The target is a DUF4136 domain-containing protein from Thalassobacter: MGVFRKTLTILAVLFVSACASEDPLIYQQPDMGSFQMKWNIVVADNARLVPPSRSATPAEWQDVLGAEIDRRFSGYAGGRDFHIAVNVDGYALAPPGIPVLLAPKSILVLSANVWDDAEARKLHAEPERITVFEGANATTIIGSGFTKTKEEQMRALSRNAARAIQNWILTNPEWLALPPLPAAQTSEVEAQLE

The starting antibody Fv, numbered sequentially along each chain: VH: QVQLKESGPGLVAPSQSLSITCTVSGFSLTRYNMNWIRQPPGKGLEWLGMILRLGTVDYNSALKSRLSITKDNSKSQVFLKMNSLQTDDTARYYCARWGAGGNSKQKESYWGQGTLVTVSA VL: DIQMTQTTSSLSASLGDRVTISCRASHDEDDSLNWYQQKPDGTLKLLIYYASKLASGVPSRFSGSGSGTDYSLTISNLEQEDVATYFCQQDDDGIYTFGGGTKLEIK

The two are predicted to dock like this:
């Protein structure tokens, strides 16, 4: 009886700790080591629209998702250049006029790749497939399609996608530990590209 | 080392356009985001917009139709243009480099001294 | 857009006091709240980011707390150099909004 109760208490503490650390990166600006983003590239030419859905052009995805990736990563100046390349594989943008009980969630599916500029190589063998939804709470499920514009839906999905890309990169700390480039070498590369 | 300096017209007539240049030194505009903020005399701070290092621009939604933020990385200059000026646009205009994430150096703020712009007939 | 309210526009306190300045957001946010100090000469300085994290070079007598819609800046052991106006600022997906400011004076 006493051993069982003590074991249960320990397990309860461990569960609470695990839940508390479930999404630590959402509310923090994590250290990304030597990382800095030189280019972000969004390709959406073959994106599959999953009905029922509002329609978005490849250019619209490039603009909105590209801006959110820029917004997420442009504050990092770690000294080593990386590229983030993203292919939009598919999406659904919940349309207005669908009954709340049957309203589909907005979804974005993408494939992400990270390149090391100095070595001109991809840092991983397979693209990382990322699936995101528009919101993280129950209020966005009810009536979301009736109250949000296409642009608001795309921004919400793209913000969540940029966050998920960051979380993925952080699970590969060896990429972030690559040495920064010397300042003179970095200046020469920037001058050549300009 | 890090320096920011705003240069503007001083006095502008109503209905005209404002152009302010922020010239920076000690860092590259290809590596940092830049912000514009204004403060009317005796009043609080109002954020106007931010140009990200890769060129994305975010604007204050109430002022977006009148604002344009651009930059020239090779000249180390950031530009603010505001159209259709009225007397309540009289303010000290600041450029700033803010840090809200990433490496520890990104958690600093550097502000210019600001330039006063008076909108008066 | 988020509105930031600092209901106390001015505050007087004595050297050595503990002072708390409040800020309320119109919407619940993910602790993306910053605090700025503006000295009487107009100089601006970041004090606190992400509601509670101390910016570089800021004395430890400054602290931030709060979450959701209610935030506060606390100055323990008030010093003469702390005479300033204090602004909260929310970062809502790259859109920034300042509170109206709280002017702190020492008697």
């Amino acid at each position: 009886m006493g051993v069982f109760r003590k074991t249960l208490t320990i397990l309860a503490v461990l569960f609470v700790s695990a839940c508390a650390s479930e999404d630590p990166l959402i509310y923090q600006q994590p250290d990304m080591g030597s990382f800095q983003m030189k280019w972000n590239i969004v390709v959406a030419d073959n994106a599959r629209l999953v009905p029922p859905s509002r329609s978005a052009t490849p250019a619209e995805w490039q603009d909105v998702l590209g801006a959110e990736i820029d917004r997420r990563f442009s504050g990092y100046a770690g000294g080593r250049d990386f590229h983030i390349a993203v292919n939009v594989d598919g999406y659904a943008l919940a349309p207005p006029g669908i009954p709340v009980l049957l309203a589909p969630k907005s979804i974005l599916v993408l494939s992400a790749n990270v390149w090391d500029d100095a070595e001109a190589r991809k840092l991983h063998a397979e693209p990382e497939r990322i699936t995101v939804f528009e919101g993280a709470n129950a209020t966005t499920i009810i009536g979301s399609g009736f109250t949000k514009t296409k642009e608001e839906q795309m921004r919400a999905l793209s913000r969540n996608a940029a966050r998920a890309i960051q979380n993925w990169i952080l699970t590969n700390p060896e990429w972030l530990a690559l040495p920064p480039l010397p300042a003179a070498q970095t200046s020469e590369v920037e001058a050549q590209l300009e | 080392q890090v320096q920011l300096k705003e240069s503007g017209p001083g006095l502008v007539a109503p209905s005209q356009s404002l152009s302010i240049t922020c010239t920076v030194s000690g860092f590259s505009l290809t590596r940092y985001n830049m912000n514009w903020i204004r403060q009317p005399p005796g009043k609080g701070l109002e954020w106007l917009g931010m140009i990200l290092r890769l060129g994305t621009v975010d604007y204050n939604s109430a002022l977006k139709s009148r604002l344009s933020i651009t930059k020239d990385n090779s000249k180390s200059q950031v530009f603010l243009k505001m159209n259709s000026l009225q007397t309540d646009d009289t303010a000290r205009y600041y450029c700033a480099r803010w840090g809200a994430g990433g490496n520890s150096k990104q958690k600093e703020s550097y502000w210019g001294q600001g330039t006063l712009v008076t909108v008066s007939a | 857009d988020i509105q930031m309210t600092q209901t106390t526009s001015s505050l007087s306190a004595s050297l050595g006091d503990r002072v708390t300045i409040s800020c309320r957001a119109s919407h619940d946010e993910d602790d993306s709240l910053n605090w700025y100090q503006q000295k009487p000469d107009g100089t601006l300085k970041l004090l606190i980011y992400y509601a509670s994290k101390l910016a570089s070079g800021v004395p430890s007598r400054f602290s931030g707390s709060g979450s959701g819609t209610d935030y506060s800046l606390t100055i323990s052991n008030l010093e003469q150099e702390d005479v300033a106006t204090y602004f909260c600022q929310q970062d809502d997906d790259g859109i920034y909004t300042f509170g109206g400011g709280t002017k702190l004076e020492i008697k």

All structures and binding outcomes here are computed predictions, not measurements.

## Candidate 1

Problem: What do valine in place of VH Leu54 and serine in place of VL Tyr50 mean for predicted binding?

Solution: Decline. Leu54, in CDR-H2, packs against target Asp70, while Tyr50, in CDR-L2, packs and hydrogen-bonds with target Gln29. The smaller replacements may fall short of these partners, but no reliable pose emerges to check.

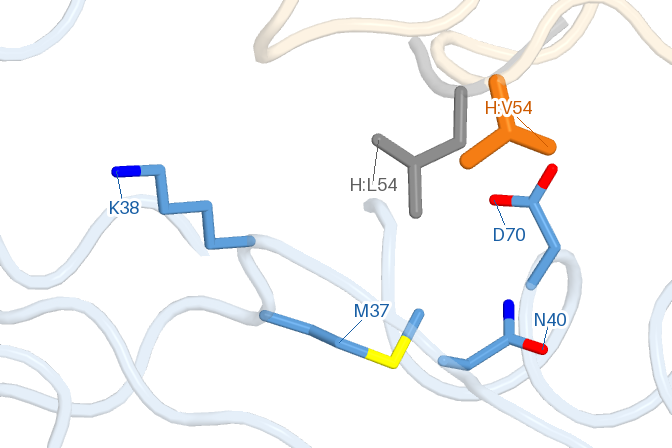
Valine in place of VH Leu54, overlaid on the earlier pose near target Asp70, with old side chains gray, new ones orange and target residues blue. These views use one predicted model apiece and draw its polar contacts as dashes; the text counts only contacts that most of the models share.

## Candidate 2

Problem: Are leucine in place of VH Arg53 and phenylalanine in place of VL Asp30 likely to reinforce the interaction?

Solution: No, they likely undermine it. Arg53 hydrogen-bonds to the target's Met37 backbone, which a leucine side chain cannot do, and Asp30, in CDR-L1, rests against target Tyr27. The candidate's placement is uncertain, and either substitution could be responsible.

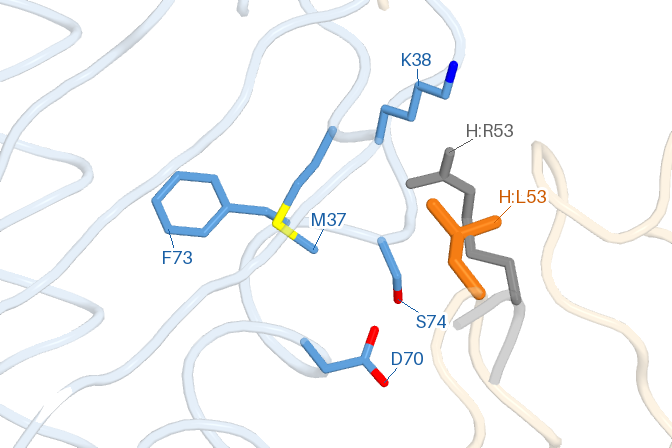
Leucine in place of VH Arg53, near target Met37 and Ser74.

## Candidate 3

Problem: Are tyrosine in place of VH Thr56 and serine in place of VH Asp58 bad news for binding?

Solution: No, predicted binding rises sharply, and this becomes the working design. Tyr56 trades threonine's hydrogen bonds to target Asp70 for broad packing over Asp63, Gly66, Ala67 and Asp70. Ser58 gives up the salt bridge to target Arg71.

The pose shifts, too. VH Arg53 gains a salt bridge and the VH Leu54 backbone a hydrogen bond, both to target Asp70, while VH Leu52 reaches target Ala67. The benefit may lie in this reseating of CDR-H2 on the target's helix.

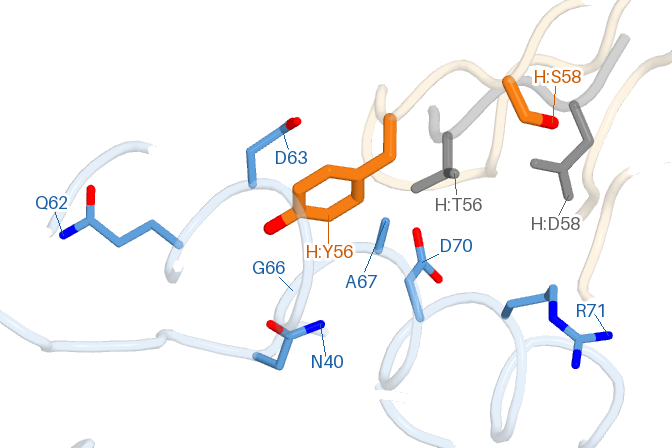
Tyrosine in place of VH Thr56 and serine in place of VH Asp58, near target Ala67, Asp70 and Arg71.

## Candidate 4

Problem: Do methionine in place of VH Arg53 and valine in place of VH Gly102 improve on the working design?

Solution: No, they are a large predicted step backward, with no dependable pose. Methionine cannot reproduce Arg53's salt bridge to target Asp70 or its hydrogen bonds to the Met37 and Lys38 backbone. Valine may also crowd CDR-H3, where the Gly102 backbone bonds to target Gln29.

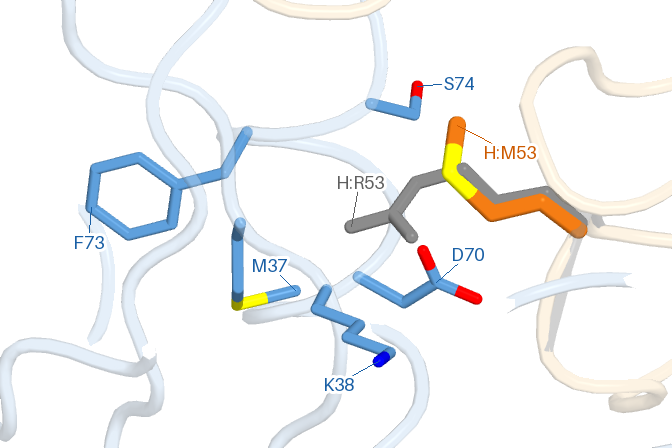
Methionine in place of VH Arg53, overlaid on the earlier pose near target Met37, Lys38 and Asp70.

## Candidate 5

Problem: With isoleucine in place of VL Tyr50 and leucine in place of VL Asp92, is binding expected to tighten?

Solution: No, predicted binding is weaker. Tyr50 packs on target Tyr27 and Gln29 and hydrogen-bonds to the latter, whereas Ile50, in a shifted pose, rests on Gln28. Asp92 only grazes target Arg159, and Leu92 finds no lasting partner. The changed fit along the target's Gln29 loop may explain the loss.

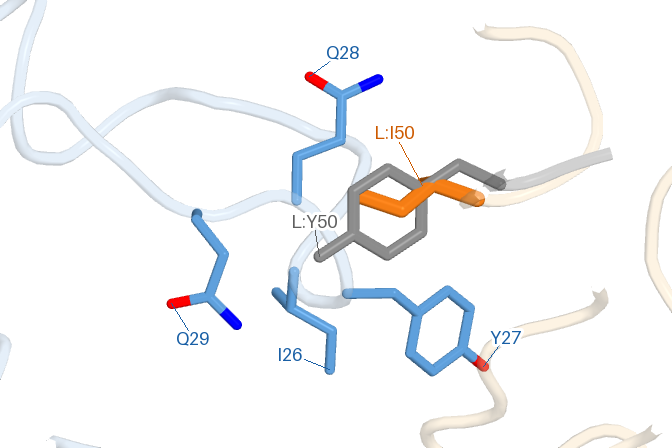
Isoleucine in place of VL Tyr50, beside target Tyr27, Gln28 and Gln29.

## Candidate 6

Problem: What is the predicted effect of lysine in place of both VH Arg31 and VH Tyr56?

Solution: A steep decline. Arg31, in CDR-H1, forms a salt bridge with target Asp81, and lysine keeps the charge but has less reach. At 56, a flexible, charged chain replaces a ring lying across the target's helix. The modelled complex is too uncertain to separate these effects.

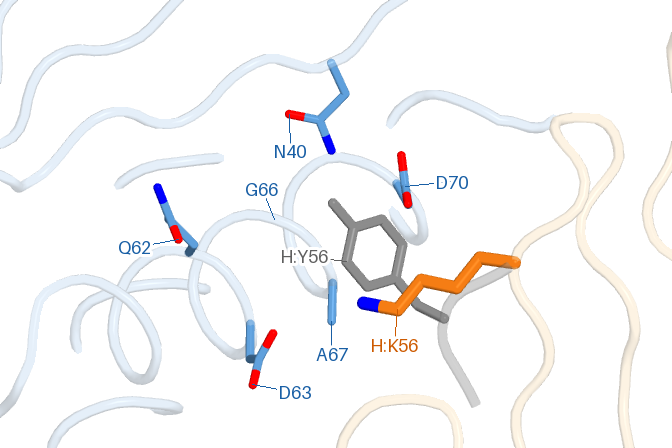
Lysine in place of VH Tyr56, near target Asp63, Gly66, Ala67 and Asp70.

## Candidate 7

Problem: Are glutamate in place of VH Leu52 and leucine in place of VH Arg53 likely to strengthen the interaction?

Solution: No, they likely weaken it greatly, and no convincing pose forms. Leu52 packs on target Ala67, Asp70 and Arg71. Glutamate would bring a negative charge beside Asp70 just as Arg53's salt bridge to it disappears, a plausible source of repulsion.

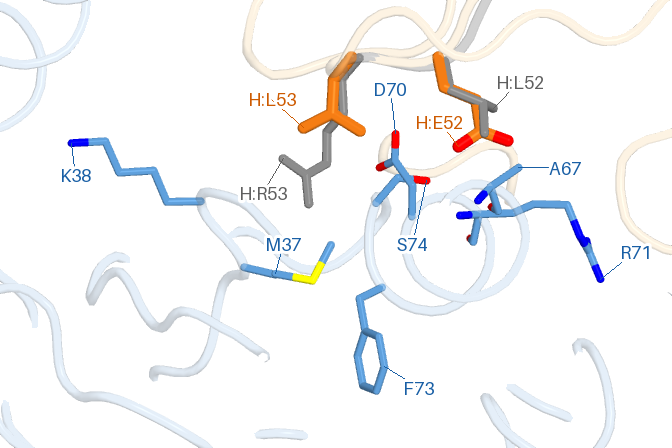
Glutamate in place of VH Leu52 and leucine in place of VH Arg53, overlaid on the earlier pose near target Asp70 and Arg71.

## Candidate 8

Problem: Do glycine in place of VH Leu54 and asparagine in place of VL Asp31 spell trouble?

Solution: Yes, predicted binding suffers badly. Glycine removes the side chain that packs on target Trp39 and Asp70, and asparagine removes the charge that pairs with target Arg159. Either loss could explain why the Fv has no settled position.

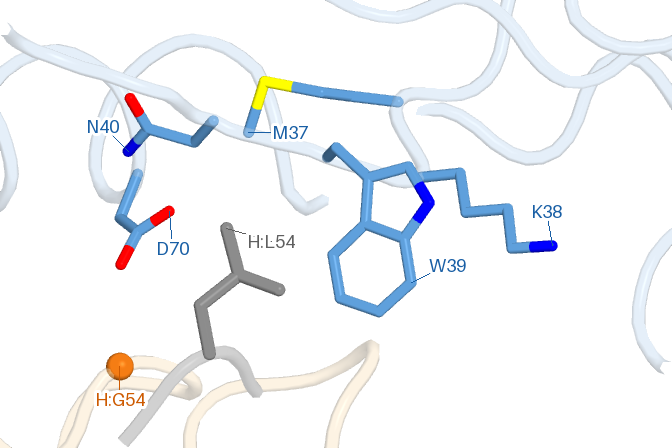
Glycine in place of VH Leu54, near target Trp39 and Asp70.

## Candidate 9

Problem: Are glycine in place of VH Leu54 and arginine in place of VH Gly102 an improvement?

Solution: No, they are a major predicted setback, again without a trustworthy pose. Leu54's packing is removed once more, and arginine adds bulk where the Gly102 backbone meets target Gln29. Both positions have now fared poorly in different pairings, though neither is tested alone.

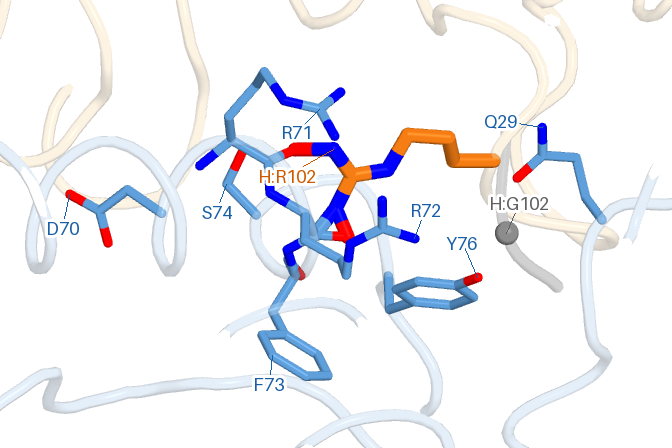
Arginine in place of VH Gly102, near target Gln29, Arg72 and Ser74.

## Candidate 10

Problem: With threonine in place of VH Tyr56 and arginine in place of VH Gly101, is binding expected to tighten?

Solution: Yes, predicted binding is tighter, and this becomes the working design. Gly101 only brushes target Gln29 and Gly75. Arg101 packs on both and on Tyr76, and hydrogen-bonds to the backbone of Arg71, Arg72 and Gly75. Arginine plausibly suits this spot because a helix's end exposes carbonyl oxygens.

The restored Thr56 regains its hydrogen bonds to target Asp70, so it may share the credit. As the pose shifts, VH Arg53 loses its Asp70 salt bridge and bonds to the target's Ser74 backbone.

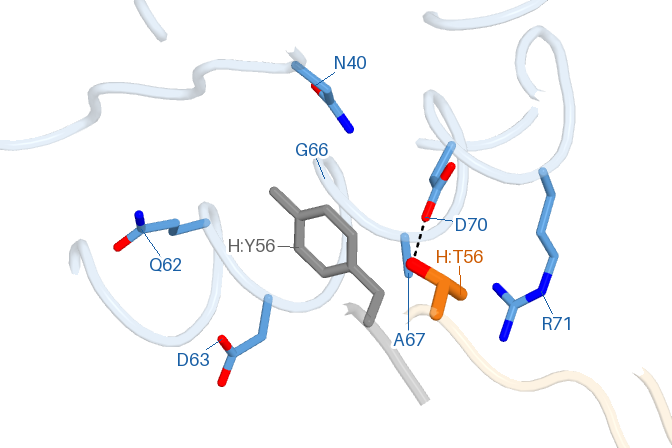
Threonine in place of VH Tyr56, near target Ala67, Asp70 and Arg71.

## Candidate 11

Problem: What do tyrosine in place of VH Leu52 and leucine in place of VL Tyr50 mean for predicted binding?

Solution: Improvement. Both carry into the working design. Tyr52 packs on target Asp70, Arg71 and Ser74, as leucine does, and Leu50 keeps the packing on target Gln29. The VH Gly55 backbone gains a hydrogen bond to Asp70, while VH Arg53, Arg101 and Asn103 lose bonds. The ring may cover the helix better, but the contacts do not clearly explain the gain.

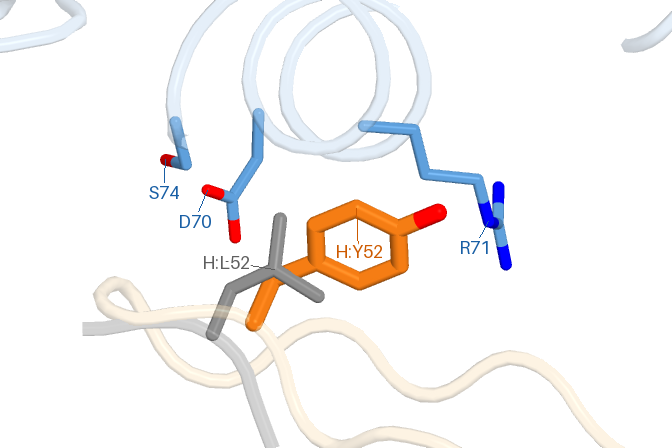
Tyrosine in place of VH Leu52, beside target Asp70, Arg71 and Ser74.

## Candidate 12

Problem: Are alanine in place of VH Tyr52 and arginine in place of VL Asp91 likely to reinforce the interaction?

Solution: No, they likely undermine it severely, leaving the pose unresolved. Alanine is probably too small to cover target Asp70, Arg71 and Ser74. Arginine reverses the charge of the CDR-L3 residue that hydrogen-bonds to target Gln29.

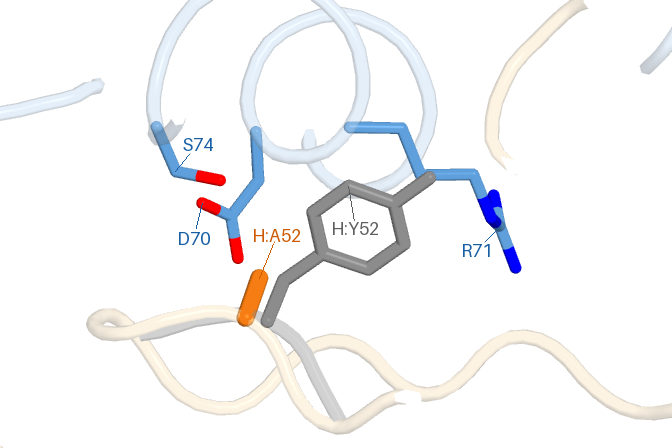
Alanine in place of VH Tyr52, near target Asp70, Arg71 and Ser74.

## Candidate 13

Problem: Are glutamine in place of VH Tyr52 and lysine in place of VL Asp91 bad news?

Solution: Yes, predicted binding drops sharply, with no credible pose. Glutamine lacks tyrosine's flat packing surface, and lysine cannot accept a hydrogen bond from target Gln29. Ring loss and charge reversal again come together, so their costs remain entangled.

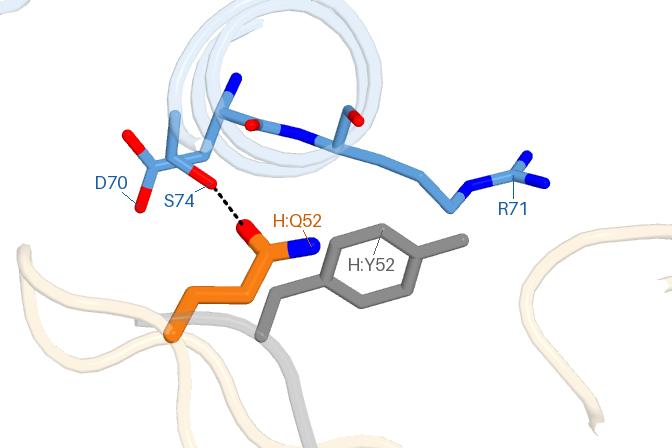
Glutamine in place of VH Tyr52, near target Asp70, Arg71 and Ser74.

## Candidate 14

Problem: Do valine in place of VH Arg53 and aspartate in place of VH Ser58 improve on the working design?

Solution: Yes, they are a predicted improvement, and both are kept. Asp58 turns serine's hydrogen bond with target Arg71 back into a salt bridge. Val53 gives up arginine's contacts with target Met37 and Lys38, instead packing on Ser74 and bonding to it through its own backbone.

The pose shifts: VH Arg31, Tyr32 and Leu54 gain packing on target Gln36, Ala77 and Met37, respectively, while VL Leu50 leaves target Gln29 and VL Asp93 loses a salt bridge to target Arg72. Arg53 is thus replaceable here. Earlier losses may reflect the longer replacements, their partner substitutions or a different pose.

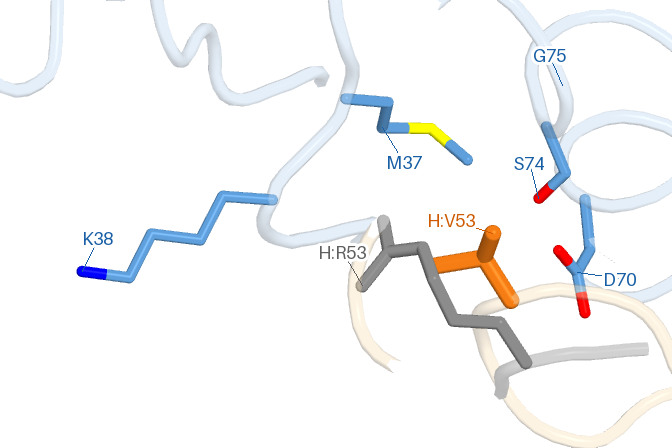
Valine in place of VH Arg53, near target Met37, Lys38 and Ser74.

## Candidate 15

Problem: With leucine in place of VH Tyr32 and serine in place of VH Asn103, is binding expected to tighten?

Solution: No, predicted binding is essentially unchanged, and the working design stays. Tyr32 packs on target Ala77, whereas Leu32 only skims it and Gly75. Asn103 hydrogen-bonds with target Gln29 and Asp31, whereas Ser103 merely brushes Gln29. These contacts may contribute little.

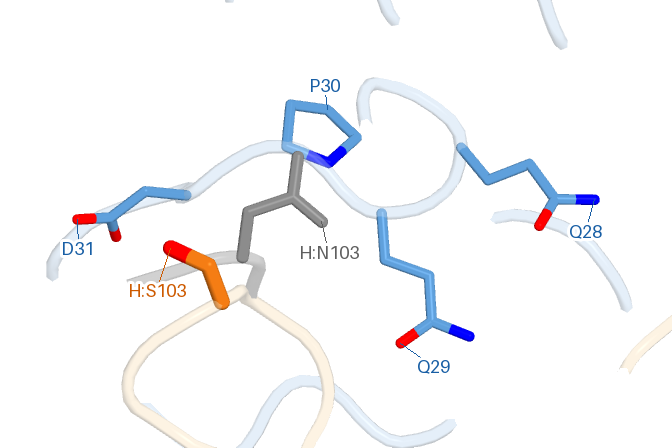
Serine in place of VH Asn103, beside target Gln29 and Asp31.

## What the target wants

The best design is candidate 14, predicted to bind far better than the start. It differs by VH Tyr52, Val53 and Arg101 and VL Leu50: VH: QVQLKESGPGLVAPSQSLSITCTVSGFSLTRYNMNWIRQPPGKGLEWLGMIYVLGTVDYNSALKSRLSITKDNSKSQVFLKMNSLQTDDTARYYCARWGARGNSKQKESYWGQGTLVTVSA VL: DIQMTQTTSSLSASLGDRVTISCRASHDEDDSLNWYQQKPDGTLKLLIYLASKLASGVPSRFSGSGSGTDYSLTISNLEQEDVATYFCQQDDDGIYTFGGGTKLEIK

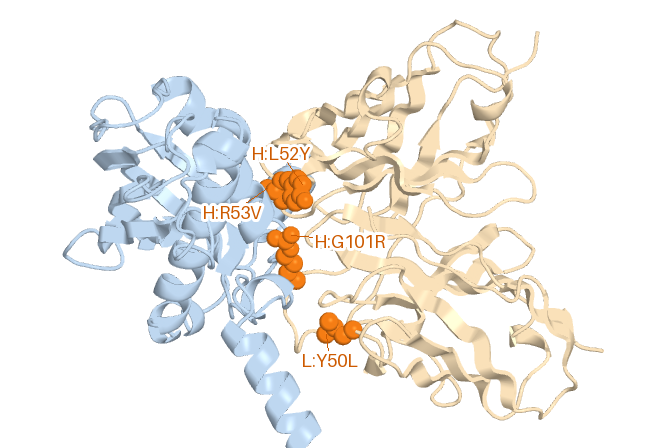
The final complex, with the target pale blue, the binder pale orange and side chains that differ from the start as orange spheres.

With every substitution made in a pair, individual credit is uncertain. Still, the predictions favor an interface carried by VH, with CDR-H2 along the target's helix at Asp70 and Arg71. That means a large packing residue such as tyrosine at 52, compact valine at 53 against target Ser74, and leucine at 54 against Met37 and Trp39. Threonine at 56 and aspartate at 58 pair with Asp70 and Arg71, though tyrosine and serine there suit another pose.

They also favor arginine at VH 101 for the backbone at the helix's end, arginine at VH 31 for target Asp81, and glycine at VH 102. They argue against shrinking VH Leu54, putting alanine, glutamine or glutamate at VH 52, and making VL 91 positive.